Nanobody variants against a HigB family toxin: what each swap did at the interface

The target is the HigB family toxin of a type II toxin-antitoxin system from Deinococcus.

Target sequence: MGQRAAVSCRVFISSLPFMRSSHRLSRAMNVITSATLRRVQDEYPDAADALEDWHTIVRRTTFGTFADIRDTFATASWVGPDYVIFNIRGNHYRLITRVNFPYQSFFLKHFLTHADYDHWQP

Starting nanobody, numbered straight along the chain: QVQLVQSGGGLVQAGGSLRLSCAASVRDFRVVIMGWYRQAPGKQRELVADITNNGNTEYADSGKGRFTISRDNAKNTVYLQMNRLKPEDTAVYYCHAIVVGDDQFSAWGQGTQVTVSS

Predicted structure:
């Protein structure tokens, strides 16, 4: 029941506003989209709390570079050109995102088991 | 594992003040967010206030302007100053922390009763 299927979210970037943020130091990350995150939590109830904790951290935090992400999430992985992979529920799941630092956004792309992630290609 | 130890709370008359404290004991984890939730009789647990490790705060509307959250990162301790208390603030207050290390998870304190009488 959807547990094995990768949850893909369509990234809709039809006209992202350019935000000139020279020293907007407290601007936190947006997660695109919250509806997709809720659907993943519904489909993977055993990960729902971990995903909520992840979401709370990112929406309250400013990340300017991947190094900043790793300072908070020590196990996060970078896969070029802009993928950031987070461990959810320890080693059980991978949350695959794309990051845009100027717009302070993570775009949710896939949610995979550890085993399915071994075969994932960008 | 994380252990959260709360102190403070009790009975106070309306208009009074209380200060809650919560100390986190952690190893191999960093405390990224700390704060308080509360649960009144017959109600769901709700956020009161929280603060990130860099000092960014959020407040629920119900306590905005009356409650102040602060954090001592050296002690992994968070404080909630509650002023101008109202009977509606009566609840059990729970310390909450989100920690990150090899994993991320939430931890909760034991809870403390705050009772505001008129």
């Amino acid at each position: 029941m959807g547990q094995r299927a990768a949850v893909s979210c369509r990234v809709f970037i039809s006209s992202l506003p350019f935000m000139r943020s020279s020293h907007r130091l407290s601007r936190a990350m947006n997660v695109i989209t919250s509806a997709t995150l809720r659907r993943v939590q519904d489909e993977y109830p055993d990960a729902a709390d971990a995903l909520e904790d992840w979401h709370t951290i990112v929406r309250r935090t400013t990340f300017g570079t991947f190094a900043d992400i790793r300072d908070t999430f020590a196990t996060a992985s970078w896969v070029g050109p802009d993928y950031v992979i987070f461990n959810i529920r320890g080693n059980h799941y991978r949350l695959i995102t794309r990051v845009n630092f100027p717009y302070q956004s993570f775009f949710l792309k896939h949610f995979l088991t550890h085993a399915d992630y071994d075969h994932w290609q960008p | 594992q994380v252990q959260l130890v709360q102190s403070g709370g009790g009975l106070v008359q309306a208009g009074g003040s209380l200060r809650l404290s919560c100390a986190a004991s952690v190893r191999d984890f960093r405390v990224v967010i700390m704060g308080w939730y509360r649960q009144a009789p017959g109600k769901q647990r709700e956020l009161v206030a929280d603060i990130t490790n860099n000092g960014n705060t959020e407040y629920a509307d119900s306590g905005k302007g009356r409650f102040t959250i602060s954090r001592d990162n050296a002690k992994n301790t968070v404080y909630l100053q509650m002023n101008r208390l109202k009977p509606e603030d009566t609840a059990v207050y729970y310390c909450h922390a989100i920690v990150v290390g090899d994993d991320q998870f939430s931890a909760w304190g034991q809870g403390t009763q705050v009772t505001v009488s008129s």

The structures here are computed models, and every verdict on binding comes from a computational model's judgement of those predicted interfaces, not from a measurement.

1. The first variant combined Arg30Asn and Ile33Met, both in CDR1. In the starting design, the Arg30 side chain hydrogen-bonded to the backbone of the target's Asp71, while Ile33 packed against the target's Thr56, Ile57 and Arg60. Per the run, the pair appeared to compromise predicted binding, so the starting design remained the best so far. The model gave no trustworthy placement for either new residue. Asn is shorter than Arg and may not reach Asp71 as well, but the two swaps were never separated.

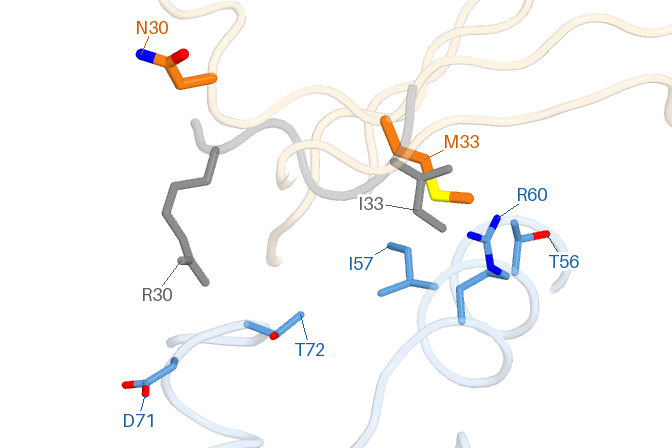
Close-up of Arg30Asn and Ile33Met with the target's Thr56, Ile57, Arg60, Asp71 and Thr72; the old side chains are gray, the new ones orange and the target residues blue. Each close-up shows one of several predicted models, with close polar atoms joined by dashes; only those that persist from model to model count as bonds in the text.

2. This variant paired Ile33Pro with Ile51Phe in CDR2. Ile33 sat on Thr56, Ile57 and Arg60 of the target, whereas Ile51 had no lasting contact with it. According to the structural model, the two swaps together decreased predicted binding by a wide margin, and the starting design was kept. No reliable pose came out, so there are no new contacts to read. Pro has a smaller side chain than Ile and a stiffer backbone, which may have cost CDR1 its fit.

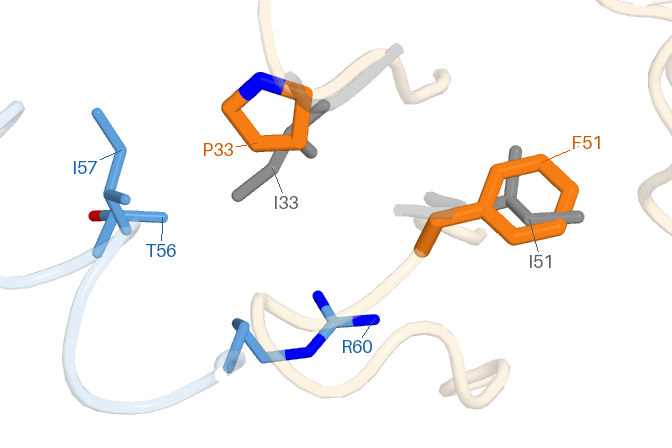
Close-up of Ile33Pro and Ile51Phe, with the variant laid onto the earlier design's pose, beside the target's Thr56, Ile57 and Arg60.

3. Two CDR3 swaps came next, Ile98Phe and Asp103Trp. Ile98 packed on the target's Asp53, Thr56 and Ile57. Asp103 lay against the target's Gly90, and its side chain hydrogen-bonded to that residue's backbone. Applied to the best design so far, the pair strongly disfavored predicted binding and was dropped. The model could not place the variant with confidence. Both new side chains are much bulkier than the old ones, so crowding is a plausible cause.

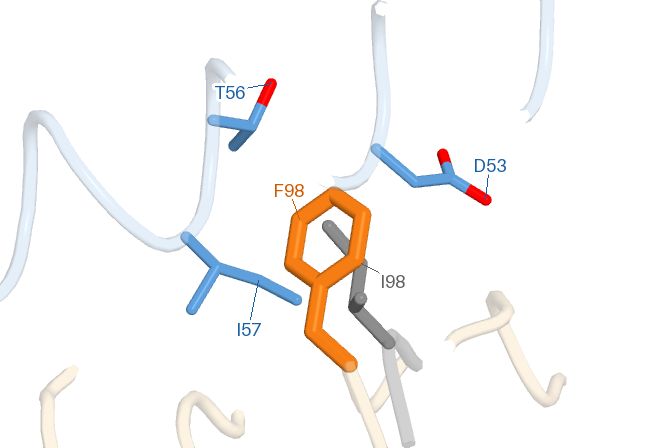
Close-up of Ile98Phe with the target's Asp53, Thr56 and Ile57.

4. Here the swaps were Ile51Lys and Thr52Tyr, neighbors in CDR2. Ile51 made no steady contact with the target, and Thr52 packed on the target's Arg60. Under Ile51Lys and Thr52Tyr, predicted binding to the target was far worse, and the starting design still stood. Again the pose was too uncertain to list contacts. Lys brings a positive charge to a loop that faces Arg60, also positive, and Tyr is much larger than Thr; either could have hurt.

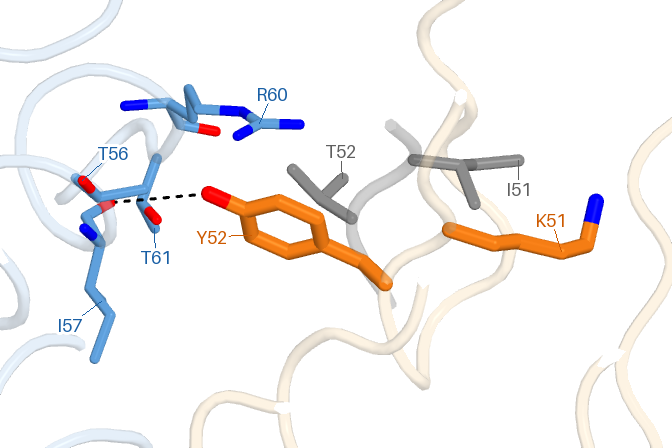
Close-up of Ile51Lys and Thr52Tyr with the target's Thr56, Ile57, Arg60 and Thr61.

5. This variant carried Glu58Tyr in CDR2 plus Val100Leu and Gly101Arg in CDR3. Glu58 formed salt bridges with the target's Arg59 and Arg60 and packed on Arg60, Val100 packed on the target's Phe73, and Gly101 only grazed its Ala74. The triple variant was predicted to lose affinity for the target, and the starting design was retained. No dependable pose emerged. All three swaps add bulk, which may have been hard to accommodate, but nothing here shows which one mattered.

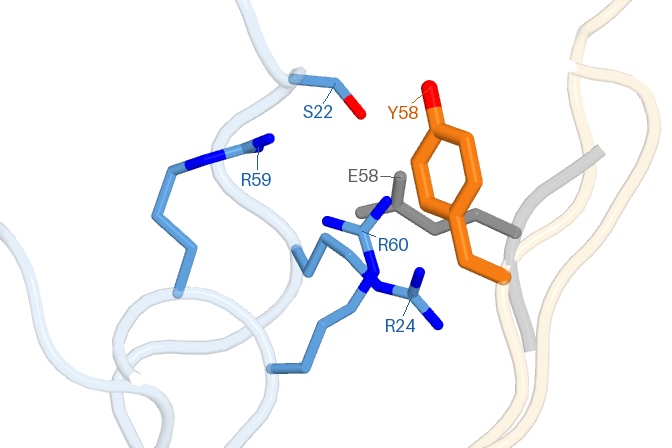
Close-up of Glu58Tyr with the target's Ser22, Arg24, Arg59 and Arg60.

6. Asn56Ser and Glu58Asn were made together in CDR2. The backbone of Asn56 hydrogen-bonded to the target's Arg60, and Glu58 held its salt bridges to Arg59 and Arg60. Per the run, the pair appeared to boost predicted binding, and this variant became the best design so far. Ser56 kept the backbone hydrogen bond, while Asn58 merely brushed Arg60. The salt bridges of residue 58 were therefore gone, and the listed contacts do not explain the gain.

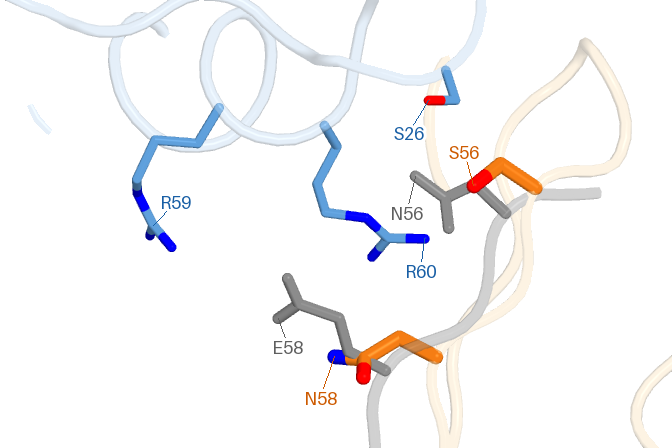
Close-up of Asn56Ser and Glu58Asn with the target's Ser26, Arg59 and Arg60.

7. Onto that design went Val32Ile in CDR1 and Phe105Pro in CDR3. Val32 packed on the target's Ile57, and Phe105 had only slight contact with its Asp53. According to the structural model, the two swaps decreased predicted binding, so they were not kept. Ile32 touched Ile57 only lightly, and Pro105 still just met Asp53. Nearby, Val100 gained packing on the target's Thr72, but the Asp102 backbone lost its hydrogen bond to Thr75 and Asp103 lost its contacts with Arg89. The rigidity of Pro may have disturbed CDR3.

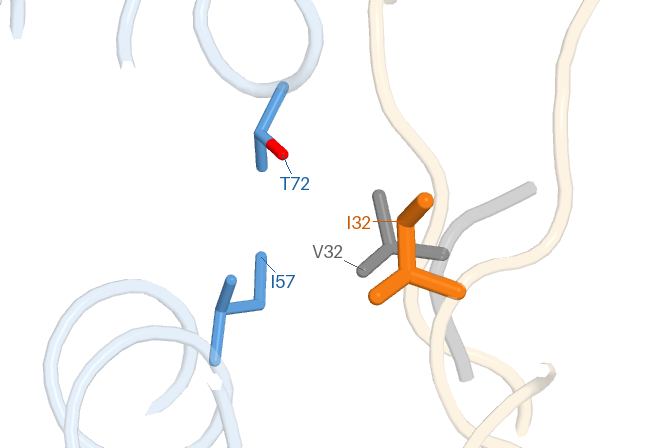
Close-up of Val32Ile with the target's Ile57 and Thr72.

8. Val32Asn and Asp103Tyr were combined. Val32 packed on Ile57 of the target; Asp103 packed on Arg89 and Gly90, with its side chain hydrogen-bonded to the backbone of both. Applied to the best design so far, the pair strongly favored predicted binding and became the new best. Asn32 still packed on Ile57, Tyr103 packed on Gly90 without the hydrogen bonds, and the binder's Asp102 gained packing on Thr75. Those changes do not account for so large a gain.

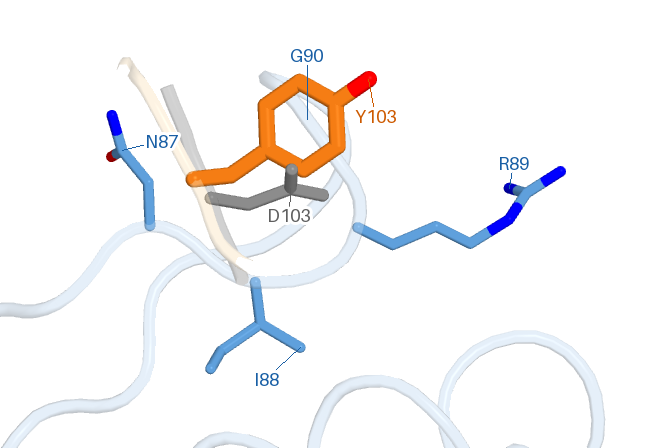
Close-up of Asp103Tyr with the target's Asn87, Ile88, Arg89 and Gly90.

9. Three swaps were added here: Ile33Tyr, Ser56Val and Phe105Ser. Ile33 packed on Thr56, Ile57 and Arg60 of the target, the Ser56 backbone hydrogen-bonded to Arg60, and Phe105 made light contact with Asp53. Under these swaps, predicted binding to the target was far worse, and the design with Asn32 and Tyr103 was kept. The pose shifted: Tyr33 held only Thr56, while Val56 and Ser105 had no steady contact. The Gln104 side chain gained a hydrogen bond to the backbone of Ala50, but contacts by Arg30, Asp102 and Gln104 elsewhere were lost. Tyr may simply be too large for the spot Ile33 filled.

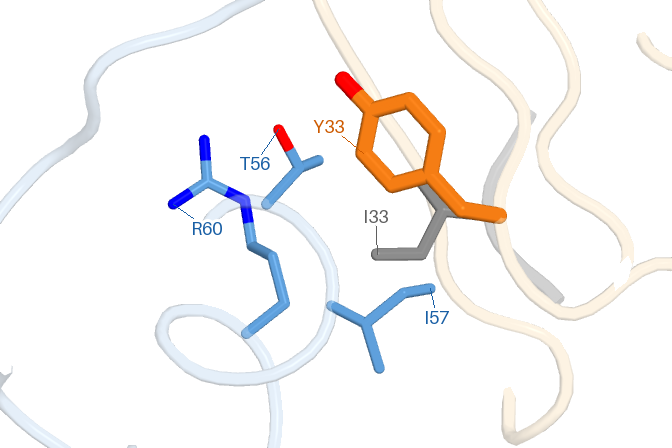
Close-up of Ile33Tyr, with the old binder laid onto the new pose, beside the target's Thr56, Ile57 and Arg60.

10. Gln104Ile and Phe105Lys were tried side by side in CDR3. Gln104 packed on the target's Asp53, Trp54, Ile57 and Phe73, and its side chain hydrogen-bonded to the backbone of Asn87; Phe105 touched Asp53 slightly. The variant was predicted to keep roughly the affinity of the best design so far, which was left unchanged. Ile104 still packed on Asp53, Trp54 and Phe73 but lost Ile57 and the hydrogen bond, and Lys105 kept its slight touch. Greasy Ile suits Trp54 and Phe73, which may have offset the lost polar contact.

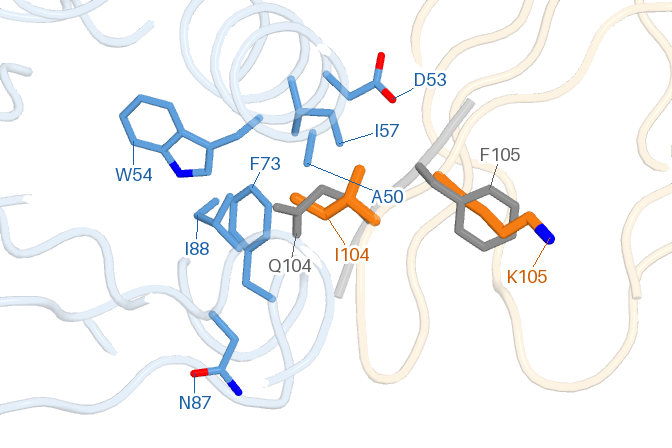
Close-up of Gln104Ile and Phe105Lys with the target's Ala50, Asp53, Trp54, Ile57, Phe73, Asn87 and Ile88.

11. This variant joined Ile33Phe to Tyr103His. Ile33 was packed on Thr56, Ile57 and Arg60 of the target, and Tyr103 on its Gly90. Per the run, the pair appeared to compromise predicted binding severely, and it was rejected. The model had no firm pose to offer. Phe is bulkier than Ile, so poor fit at position 33 is one possible reason, though His103 came along with it.

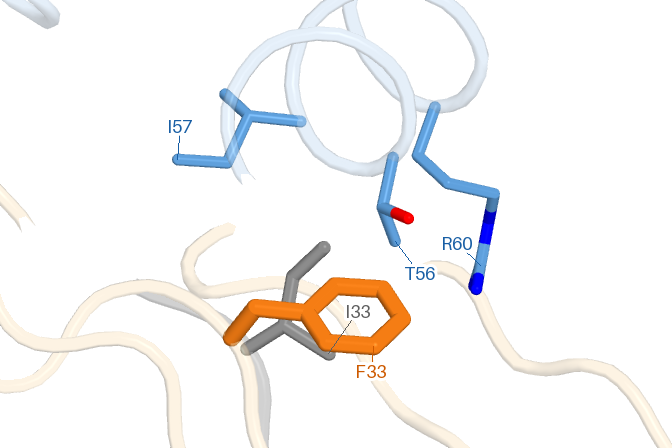
Close-up of Ile33Phe, with the variant laid onto the earlier design's pose, beside the target's Thr56, Ile57 and Arg60.

12. Asn58Thr and Tyr103Ala were tested together. Asn58 only skimmed the target's Arg60, and Tyr103 packed on Gly90. According to the structural model, the two swaps decreased predicted binding, and the best design so far did not change. Thr58 skimmed Arg60 much as before, Ala103 had just a trace of contact with Gly90, and Asp102 lost its packing on Thr75. Ala is far smaller than Tyr, so lost surface at 103 may have contributed.

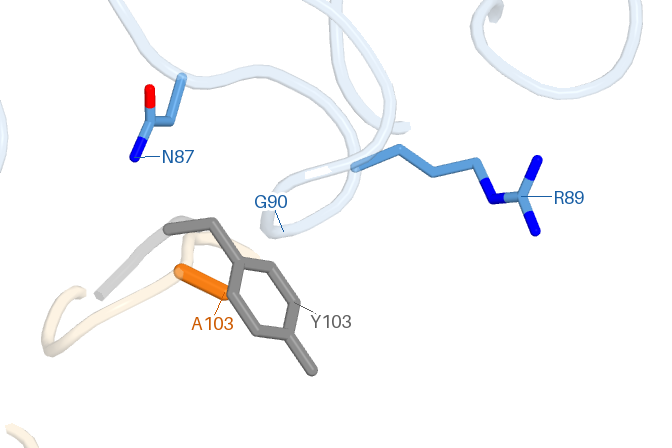
Close-up of Tyr103Ala with the target's Asn87, Arg89 and Gly90.

13. Here Asn32Ile was paired with Tyr103Asp. Asn32 packed on the target's Ile57 and Tyr103 on its Gly90. Applied to the best design so far, the pair strongly disfavored predicted binding and was discarded. Yet Ile32 packed on both Ile57 and Thr72, and Asp103 packed on Arg89 and Gly90 while its side chain hydrogen-bonded to the backbone of each. The only listed loss was the packing of Asp102 on Thr75. The contacts do not explain the result.

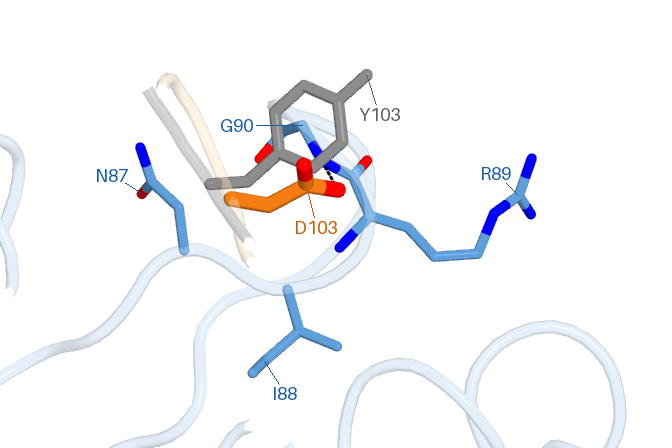
Close-up of Tyr103Asp with the target's Asn87, Ile88, Arg89 and Gly90.

14. Asp50Tyr and Thr52Leu changed CDR2. Asp50 formed a salt bridge with the target's Arg60, and Thr52 packed on that same residue. Under Asp50Tyr and Thr52Leu, predicted binding to the target was far worse, and neither swap was carried forward. The nanobody took up a different pose, with Tyr50 packing on the target's Tyr103 and hydrogen-bonding to its backbone, and Leu52 packing on the target's Asn30. Tyr lacks the negative charge that Asp50 offered Arg60, a likely part of the loss.

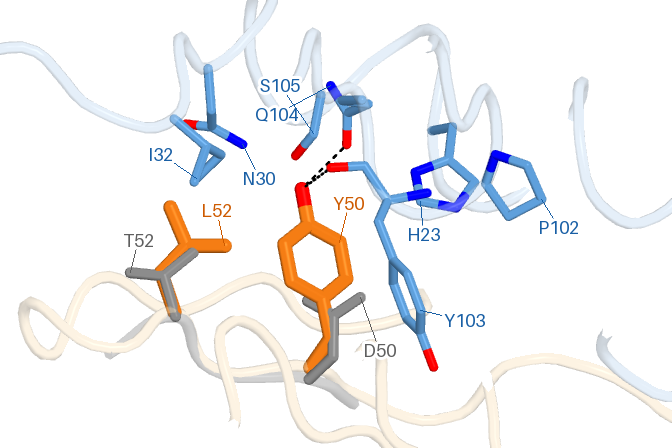
Close-up of Asp50Tyr and Thr52Leu, with the old binder laid onto the new pose, beside the target's His23, Asn30, Ile32, Pro102, Tyr103, Gln104 and Ser105.

15. Three swaps were combined: Ser56Ile, Tyr103Asp and Gln104Ile. The Ser56 backbone hydrogen-bonded to Arg60 of the target, Tyr103 packed on Gly90, and Gln104 packed on Asp53, Trp54, Ile57 and Phe73 with a side-chain hydrogen bond to the backbone of Asn87. The variant was predicted to gain affinity for the target and became the best design so far. Ile56 kept the backbone bond, Asp103 packed on Arg89 and Gly90 and hydrogen-bonded to the backbone of Gly90, and Ile104 held Asp53, Trp54 and Phe73. Some contacts by Arg30 and Asp102 disappeared. Ile104 against Trp54 and Phe73 is a sound hydrophobic match, but the gain belongs to the trio.

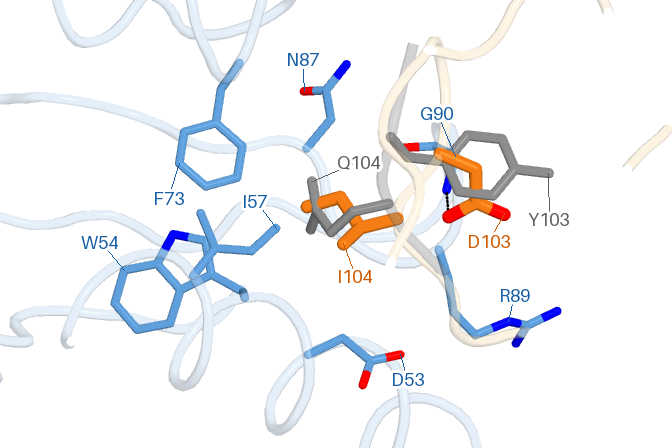
Close-up of Tyr103Asp and Gln104Ile with the target's Asp53, Trp54, Ile57, Phe73, Asn87, Arg89 and Gly90.

16. Ile51Thr was joined by Ser106Leu. Ile51 had marginal contact with the target's Arg60, while Ser106 hydrogen-bonded to Asp53 through both backbone and side chain. Per the run, the pair appeared to compromise predicted binding badly, so the previous design was kept. Thr51 touched Arg60 as marginally as Ile had, and Leu106 retained only the backbone bond. A Leu side chain cannot hydrogen-bond to Asp53, which may be part of the loss.

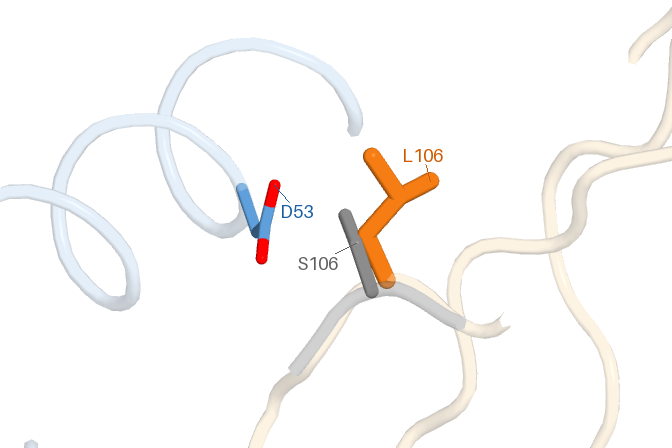
Close-up of Ser106Leu with the target's Asp53.

17. This variant held Ile56Gly, Asp103Trp and Phe105Leu. The Ile56 backbone hydrogen-bonded to the target's Arg60, Asp103 packed on Arg89 and Gly90 and hydrogen-bonded to the backbone of Gly90, and Phe105 lightly met Asp53. According to the structural model, the three swaps greatly decreased predicted binding, and none was kept. Gly56 preserved its backbone bond and Leu105 its light touch, but Trp103 packed only on Gly90. The Asp102 backbone regained a hydrogen bond to Thr75, while the Ser106 backbone lost its bond to Asp53. Bulky Trp may be hard to seat at 103.

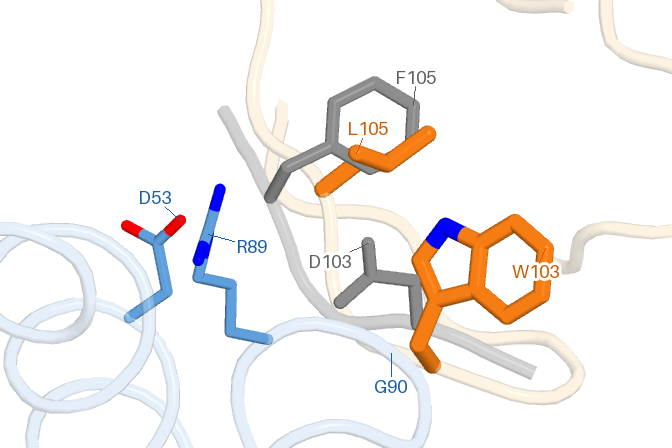
Close-up of Asp103Trp and Phe105Leu with the target's Asp53, Arg89 and Gly90.

18. Ile33Pro returned, this time with Phe105Leu. Ile33 packed on Thr56, Ile57 and Arg60 of the target, and Phe105 was in slight contact with Asp53. Applied to the best design so far, the pair strongly disfavored predicted binding and was not adopted. Pro33 reached only Thr56, Leu105 still touched Asp53 slightly, and Asn32 lost its packing on Ile57, although Arg30 gained packing on Asp71 and Thr72. Pro offers less hydrophobic surface than Ile, consistent with the lost contacts.

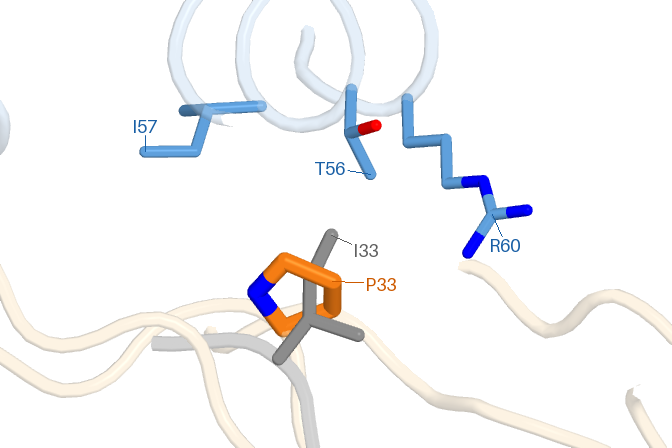
Close-up of Ile33Pro with the target's Thr56, Ile57 and Arg60.

The best design overall was the one with Ser56Ile, Tyr103Asp and Gln104Ile, predicted to bind far better than the starting nanobody. Relative to that start, it carries Val32Asn, Asn56Ile, Glu58Asn and Gln104Ile, with position 103 back to Asp.

Final nanobody: QVQLVQSGGGLVQAGGSLRLSCAASVRDFRVNIMGWYRQAPGKQRELVADITNNGITNYADSGKGRFTISRDNAKNTVYLQMNRLKPEDTAVYYCHAIVVGDDIFSAWGQGTQVTVSS

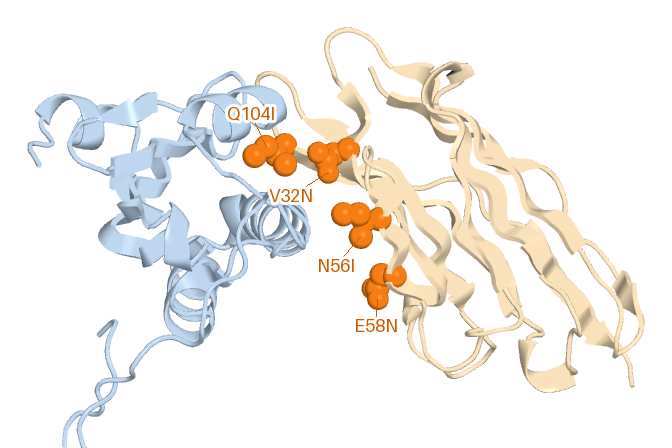
The whole final complex, with the target in pale blue, the binder in pale orange and the side chains that differ from the start shown as orange spheres.

What this target wants from a binder

The predictions favor a compact hydrophobic residue at 33, set against the target's Thr56, Ile57 and Arg60. Ile stayed in every best design, and Met, Phe, Tyr and Pro all appeared in losing variants, though always with other swaps. Ile98 packs on the same helix and is best left alone; Phe was its only tested replacement, alongside Trp103.

Near Arg60, the safest choice is to keep Asp50 for its charge and a small Thr at 52. Glu58 looks dispensable, since Asn58 arrived in a winning pair. At 56, Ser and Ile both featured in gains while holding the backbone hydrogen bond. Gly held it too, but in a losing variant, so that bond alone is not enough. Position 51 had little target contact, yet Phe, Lys and Thr there all came with large losses, so Ile is the cautious choice.

At 32, Asn was part of a large gain, while Ile sat in two losing variants. For CDR3, the predictions favor Ile at 104 against Trp54 and Phe73, and Ser at 106 for Asp53. Position 103, beside Gly90, is dependent on its partners: Asp and Tyr each appeared in gains, and Asp also in a loss. Trp failed there twice, and Ala and His once each, always in combination. Above all, avoid adding bulk at 33 or 52 or giving up the negative charge at 50.